Editing an antibody Fv against a four helix bundle protein

The target is a four helix bundle protein from Verrucomicrobiales: MDPEPTKTFEDLEAWKSGREFRIFVFRNILPILTKAREYDLGDQLKRSSRSVTHNIAEGHGRFHFLDNYRFCSQARGSLNEVLDQIITCHDDSLISNDLYESGRDHFNKTLRILNGYMSWLKRSAQQQAPKKPLN

The starting Fv, numbered sequentially along its heavy (H:) and light (L:) chains: VH: EVQLVESGGGLVQPGGSLRLSCATSGFTFSIFAMSWVRQPPGKALEWLGFIESEISGGTTEYSASVKGRFSISRDNSQSILYLQMNTLRAEDSATYYCARTRIDTKGMDYWGQGTSVTVSS VL: DIVMTQSPSSLAVSAGEKVTMSCKSSQSLLYYYDNKNSLAWYQQKPGQSPKLLIYWASNRASGVPDRFTGSGSGTDFTLTINGVQAEDLAVYYCKQYYSGYTFGGGTKLELK

A model of the two together, with the target as the first chain:
Amino acid sequence: MDPEPTKTFEDLEAWKSGREFRIFVFRNILPILTKAREYDLGDQLKRSSRSVTHNIAEGHGRFHFLDNYRFCSQARGSLNEVLDQIITCHDDSLISNDLYESGRDHFNKTLRILNGYMSWLKRSAQQQAPKKPLN
Amino acid sequence: EVQLVESGGGLVQPGGSLRLSCATSGFTFSIFAMSWVRQPPGKALEWLGFIESEISGGTTEYSASVKGRFSISRDNSQSILYLQMNTLRAEDSATYYCARTRIDTKGMDYWGQGTSVTVSS
Amino acid sequence: DIVMTQSPSSLAVSAGEKVTMSCKSSQSLLYYYDNKNSLAWYQQKPGQSPKLLIYWASNRASGVPDRFTGSGSGTDFTLTINGVQAEDLAVYYCKQYYSGYTFGGGTKLELK
Repeated sequence: MDPEPTKTFEDLEAWKSGREFRIFVFRNILPILTKAREYDLGDQLKRSSRSVTHNIAEGHGRFHFLDNYRFCSQARGSLNEVLDQIITCHDDSLISNDLYESGRDHFNKTLRILNGYMSWLKRSAQQQAPKKPLN
Repeated sequence: EVQLVESGGGLVQPGGSLRLSCATSGFTFSIFAMSWVRQPPGKALEWLGFIESEISGGTTEYSASVKGRFSISRDNSQSILYLQMNTLRAEDSATYYCARTRIDTKGMDYWGQGTSVTVSS
Repeated sequence: DIVMTQSPSSLAVSAGEKVTMSCKSSQSLLYYYDNKNSLAWYQQKPGQSPKLLIYWASNRASGVPDRFTGSGSGTDFTLTINGVQAEDLAVYYCKQYYSGYTFGGGTKLELK
């Protein structure tokens, strides 16, 4: 008998896709940067890839849809930072073209899912509380 | 340099089984999704299913036409993709292709040359 | 399921002519926020496996000559070959990847 699944941010497709992207970065890119002694770039990439899922999870814990949306907007900013850092890795000939193309694929997938979720949040906020001004 | 080579096709009776293999080389197999596509003689391409990359948990998805009869698996250590076909029917007669599948574009950017399967009594 | 309809089923042209072929989907393939259409085009020459030509409706795959142009959005898509050459004899398939994967029925290009 299977246990009842927990309904948390873990059910969000945006979080799942962001998690897969973080795992891709940690398994395939960060070891290369460590071997190349690119510690600053590696630390930046760690922080930005972790920030994507952290912000999606924090937004999910917020009562108001627009608060959630704002955290997702921060997650999208971090997602763009990950892409910039992967482009930097490729421009500096630190990663192969296969890894670069796969990294862009992960970015594009996560961006599409996150944008869809954010669009849903914005519509839901407009329907839930049209009379109260937001600060 | 990227190569995909299907094998295991042949003649089989209705109700029978076959396992197709797709040997790959020239790319990092484990980080890509992989698809199976078939083409009956003189007819259009039909996507059968895919298997996700290792990072995505290697999960599978199937078209309605083969779900429950066909099974896709992969051996990332040997860079081989498999298609197990059970309960074969005459309408399963086709050339079977494997293809490397991009995560975002879902583009099948490299294809094998195909292996022929004929199901007849 | 998304149904993909290609037209015409076949056409014959002379070398050097401009060719267009149509692909229509039963629902929109456009994602609003990034304006990307989940549509690809494949070329299959006689006796060969398919080859990816176009992804995201208009992006040429690596090594594809610039005479191949993908266009369209939403439900209506076009593949154009500007200056058809002998090696372009093939069947052309569109494929949606918005929800599942569906190929069109194909358009066969013949040279007179």

Structures and outcomes alike are computed predictions, with no laboratory measurement behind them.

Before L:Y33W goes on an order sheet, is it expected to hurt binding? Yes, predicted binding suffers. L:Tyr33, in CDR-L1, only grazes target Asn115, and with tryptophan the Fv cannot be placed reliably. The larger ring may be hard to accommodate, though so light a contact explains little. The starting Fv remains the working design.

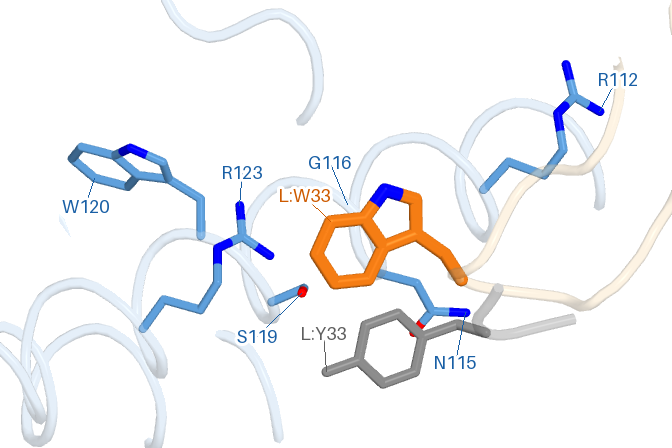
L:Y33W overlaid on the earlier pose near target Arg112, Asn115 and Ser119, with the old side chain gray, the new one orange and target residues blue. These views use one predicted model apiece and draw its polar contacts as dashes; some don't hold up in repeat predictions, and the text doesn't count them.

Does predicted binding survive H:I103N intact? No, it weakens greatly, and the edit is dropped. H:Ile103, in CDR-H3, rests against target Asp105 and His106, whereas the variant has no convincing bound arrangement. Asparagine is similar in size but polar, so the site probably benefits from nonpolar packing.

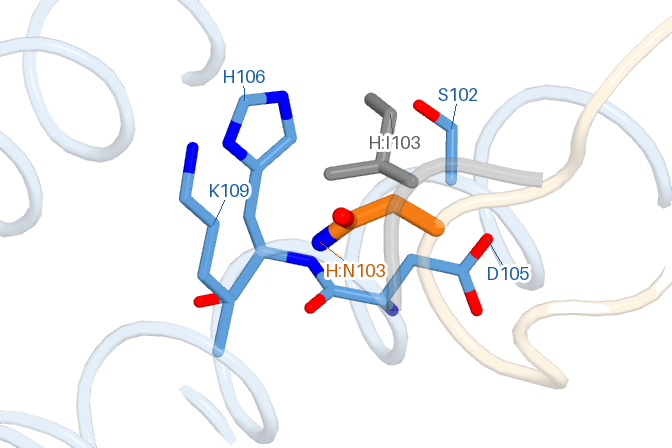
H:I103N overlaid on the earlier pose near target Asp105 and His106.

Is the Fv a worse binder after H:R102N + H:D104K than the working design? Yes, it is predicted to bind far worse. In CDR-H3, H:Arg102 forms a salt bridge with target Asp105, while H:Asp104 pairs with target Arg112 but sits near the like charge of that same Asp105. The variant's contacts are uncertain. Losing the bridges may outweigh any relief from repulsion, but neither edit is isolated, and neither is kept.

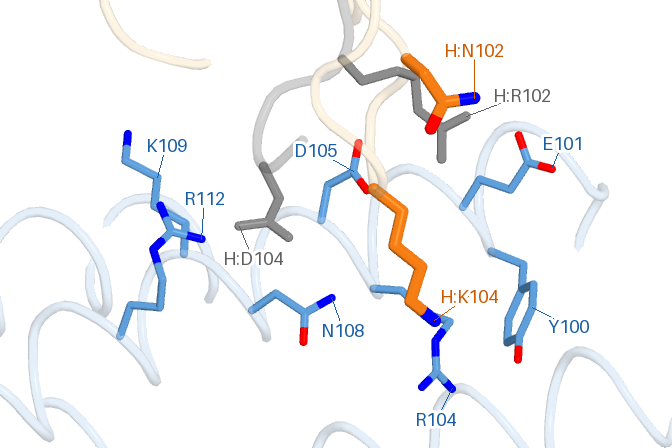
H:R102N + H:D104K overlaid on the earlier pose near target Asp105, Asn108 and Arg112.

Does H:I31T + L:Y31F reduce affinity for the target? Yes, predicted affinity falls sharply. H:Ile31, in CDR-H1, lies against target Ser102, while L:Tyr31, in CDR-L1, has no consistent partner. No dependable complex emerges to show whether the smaller, more polar threonine or the loss of tyrosine's hydroxyl matters more. Both edits are discarded.

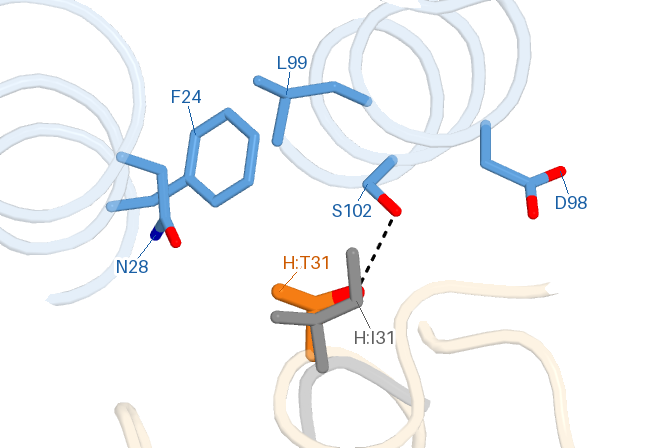
H:I31T beside target Phe24, Asp98, Leu99 and Ser102.

What is the impact of H:I55T + H:R102A on binding strength? Computed strength decreases greatly, so the working design stands. H:Ile55, in CDR-H2, nestles against target Glu20, Ile23 and Phe24, and the variant finds no clear placement. Threonine may suit that partly hydrophobic patch poorly, and alanine cannot reproduce the salt bridge from H:Arg102 to target Asp105. Either could be responsible.

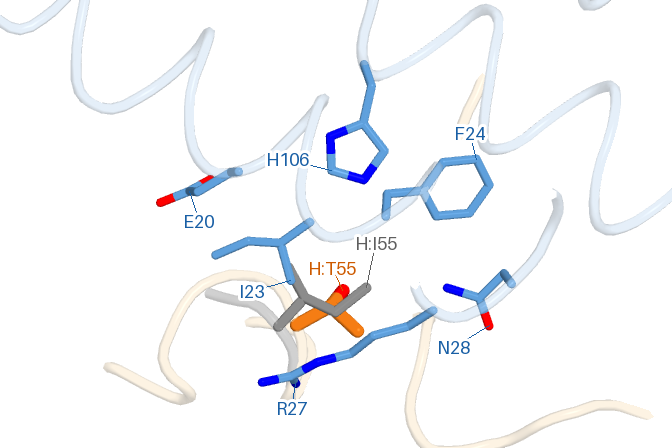
H:I55T overlaid on the earlier pose near target Glu20, Ile23 and Phe24.

Would ordering H:S56N + H:I103R mean giving up binding strength? Yes, predicted binding suffers badly. H:Ser56, in CDR-H2, hydrogen bonds to target Glu20, and H:Ile103 contacts target Asp105 and His106. Their replacements cannot be located with confidence. A long, charged arginine may fit poorly despite the nearby acid, though asparagine could also disturb the hydrogen bond. The pair is set aside.

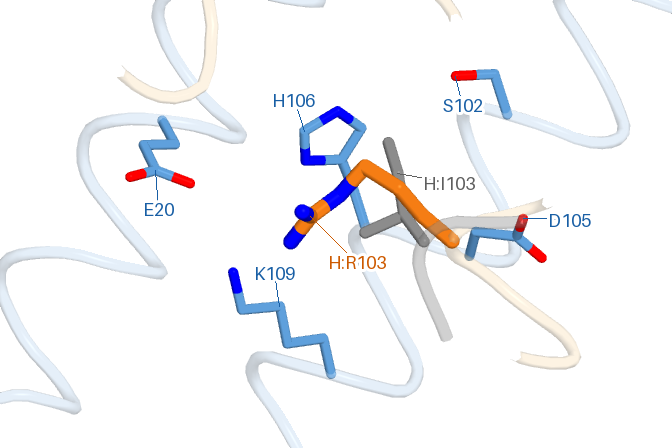
H:I103R overlaid on the earlier pose near target Asp105, His106 and Lys109.

Does binding come through H:D104Y + L:Y33F intact? Yes, and it is predicted to improve greatly. H:Tyr104 gives up aspartate's salt bridge to target Arg112, but lies along target Asp105, Asn108 and Lys109, with a backbone hydrogen bond to Asp105. A broad neutral ring plausibly helps by removing repulsion and adding surface. L:Phe33 settles against target Asn115 and Ser119, where tyrosine only brushed the former.

The Fv also shifts. H:Glu52 gains a salt bridge to target Lys109, and H:Ile31 gains contact with target Asp98 and a backbone hydrogen bond to target Ser102. H:Arg102 loses its bridge to target Asp105, and H:Ile103 leaves target His106. The credit cannot be divided here, and both edits enter the working design.

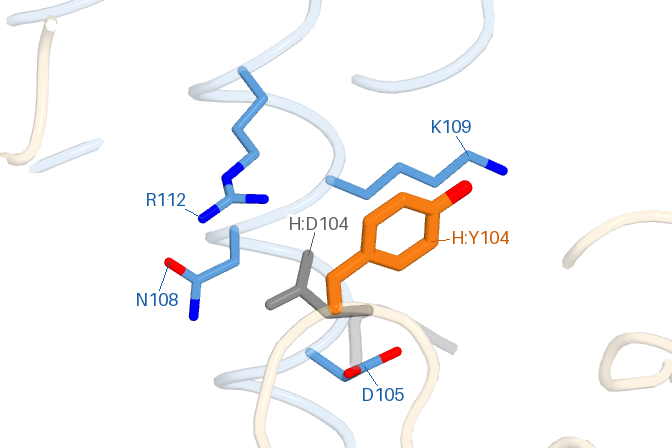
H:D104Y beside target Asp105, Asn108, Lys109 and Arg112.

Does H:R102K make a worse binder than this new working design? No, it is predicted to bind better, and the edit is kept. In the shifted pose H:Arg102 leans on target Glu101 and forms a salt bridge with it, and lysine does the same. Elsewhere, L:Phe33 loses touch with target Ser119. The shorter cation may fit more comfortably, but the contacts do not explain the gain.

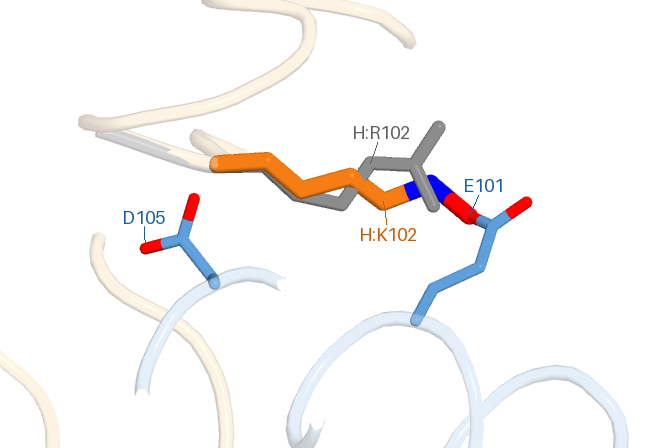
H:R102K beside target Glu101 and Asp105.

Does H:T105E + L:Y31Q lower affinity? No, predicted affinity seems steady. In CDR-H3, H:Glu105 keeps threonine's backbone hydrogen bond to target Asp105 but loses the side-chain one, along with packing against target Asn108. It gains a salt bridge to target Arg104 while approaching the like charge of target Glu101. L:Gln31 only skims target Arg112, on which tyrosine rested. With further gains elsewhere, including a hydrogen bond from H:Thr28 to target Asp98, the changes appear to cancel. Neither edit is carried forward.

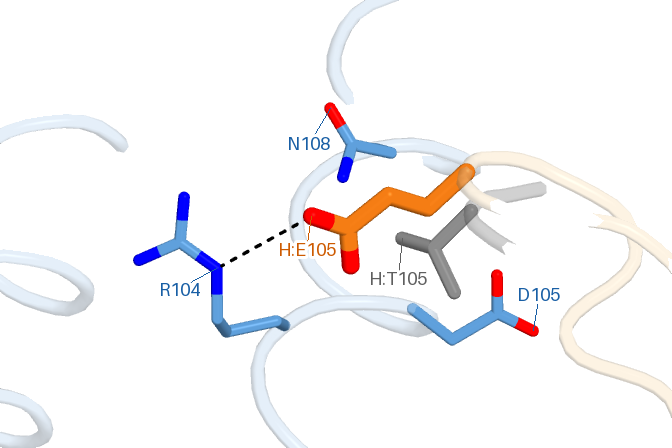
H:T105E beside target Arg104, Asp105 and Asn108.

How does H:K102A affect binding strength? Modelled strength drops steeply. Alanine forfeits the salt bridge and packing with target Glu101 and scarcely reaches target Asp105, while H:Thr105 loses its packing against target Arg104 and Asn108. Lysine, which stays, may therefore both supply a matching charge and help position the loop.

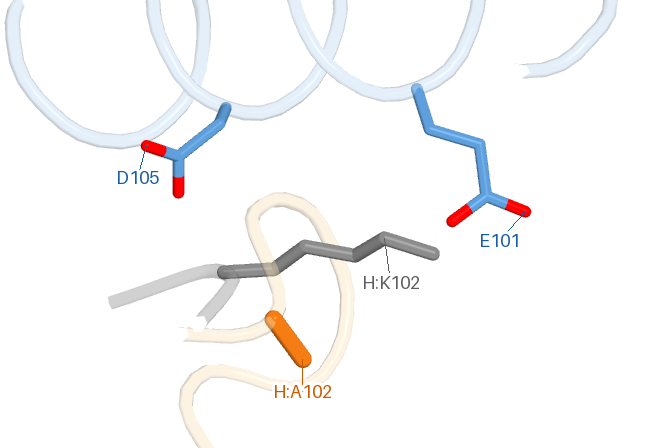
H:K102A beside target Glu101 and Asp105.

Before H:K102D is ordered, should it be expected to harm binding? Yes, predicted binding suffers severely, and the edit is rejected. The lysine paired with target Glu101 becomes a short acid, and no trustworthy pose results. Repulsion from target Glu101 and Asp105 is plausible, although the alanine variant suggests that losing lysine is damaging enough.

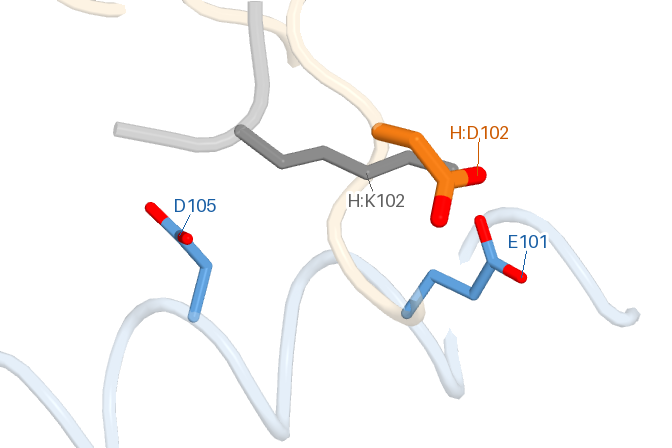
H:K102D overlaid on the earlier pose near target Glu101 and Asp105.

Does binding hold up after H:I55V + H:S56T? Yes, and the prediction improves. H:Val55 keeps isoleucine's contact with target Ile23 but releases target Glu20 and Phe24. H:Thr56 rests against that glutamate, where serine made a hydrogen bond, and H:Tyr104 gains a backbone hydrogen bond to target Asn108. These compact, branched residues may let CDR-H3 seat better, though their separate effects are unknown. Both join the working design.

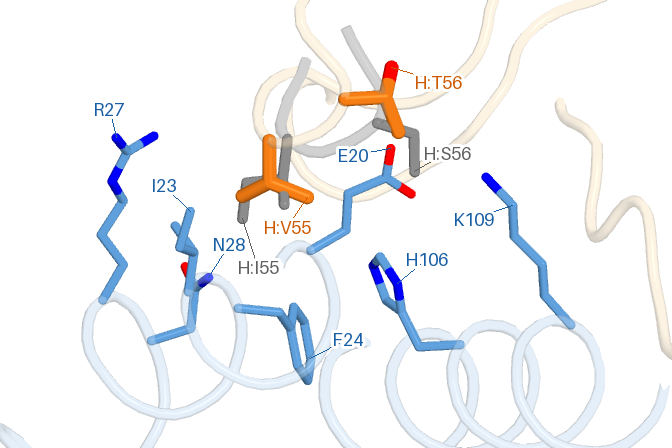
H:I55V + H:S56T beside target Glu20, Ile23 and Phe24.

Is the Fv a poorer binder with H:T105N + L:D34W? Yes, it is predicted to bind far worse than the working design, which is retained. H:Thr105 hydrogen bonds to target Asp105 and touches target Asn108, while L:Asp34, in CDR-L1, forms a salt bridge with target Arg112. The variant's placement is unresolved. Tryptophan removes the charge and adds bulk, and asparagine changes the hydrogen bonding geometry, so either may contribute.

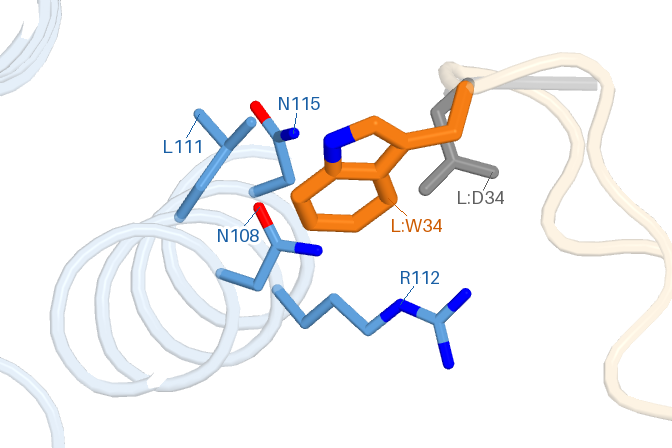
L:D34W overlaid on the earlier pose near target Asn108, Arg112 and Asn115.

Does H:V55Q + H:K102S reduce affinity? Yes, computed affinity falls a long way, and both edits are dropped. Glutamine replaces the nonpolar valine facing target Ile23, serine cannot form lysine's salt bridge with target Glu101, and no reliable complex is found. The earlier alanine and aspartate variants suggest that losing H:Lys102 could suffice, leaving glutamine's role unclear.

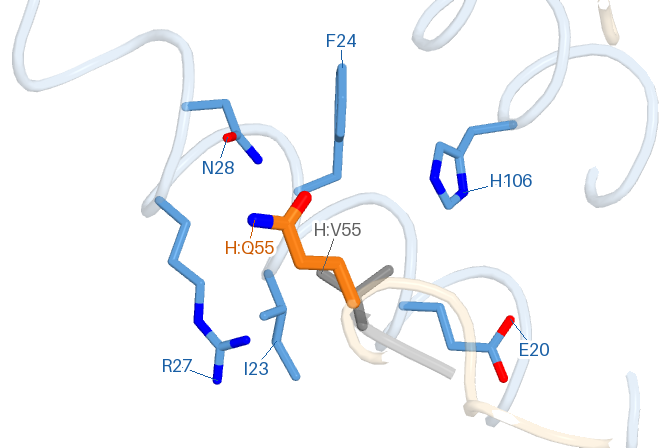
H:V55Q overlaid on the earlier pose near target Glu20, Ile23 and Phe24.

What does H:Y104M do to binding strength? Predicted strength decreases greatly, so tyrosine stays. H:Tyr104 spreads across target Asp105, Asn108 and Lys109, with backbone hydrogen bonds to Asp105 and Asn108, while the methionine variant has no well-defined pose. Since methionine is also neutral, avoiding repulsion seems insufficient, and tyrosine's flat, rigid shape probably matters.

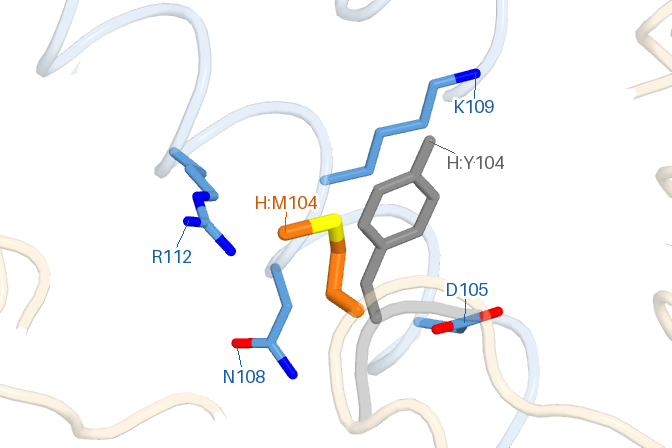
H:Y104M beside target Asp105, Asn108, Lys109 and Arg112.

The best design overall carries H:I55V + H:S56T + H:R102K + H:D104Y + L:Y33F. Its interface is confidently modelled, and it is predicted to bind far better than the start.

Its sequence: VH: EVQLVESGGGLVQPGGSLRLSCATSGFTFSIFAMSWVRQPPGKALEWLGFIESEVTGGTTEYSASVKGRFSISRDNSQSILYLQMNTLRAEDSATYYCARTKIYTKGMDYWGQGTSVTVSS VL: DIVMTQSPSSLAVSAGEKVTMSCKSSQSLLYYFDNKNSLAWYQQKPGQSPKLLIYWASNRASGVPDRFTGSGSGTDFTLTINGVQAEDLAVYYCKQYYSGYTFGGGTKLELK

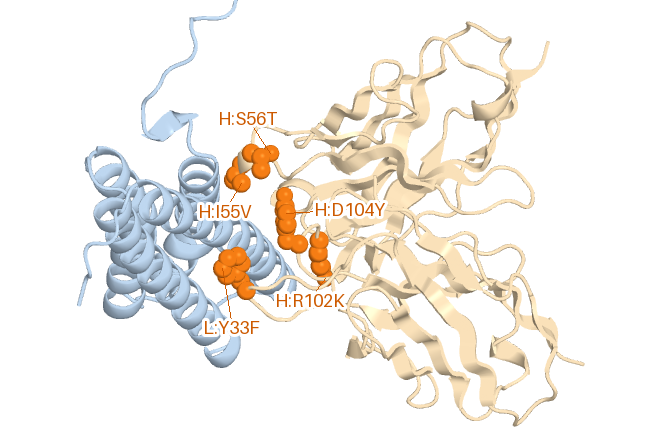
The whole final complex, with the target pale blue, the binder pale orange and side chains that differ from the start as orange spheres.

Against this target, the predictions favor an interface centered on CDR-H3. Single edits support a positive charge at H:102 facing target Glu101, preferably lysine, as well as isoleucine over asparagine at H:103 and tyrosine at H:104 along target Asp105, Asn108 and Lys109. Paired edits give less certain support for compact, nonpolar H:Val55 against target Ile23, H:Thr56 against target Glu20 and L:Phe33 against target Asn115. They also suggest retaining H:Ile31 for packing and acidic L:Asp34 opposite target Arg112.

The predictions disfavor small neutral or acidic residues at H:102, methionine at H:104 and tryptophan at L:33. More tentatively, they argue against polar residues at H:55, arginine at H:103 and tryptophan at L:34.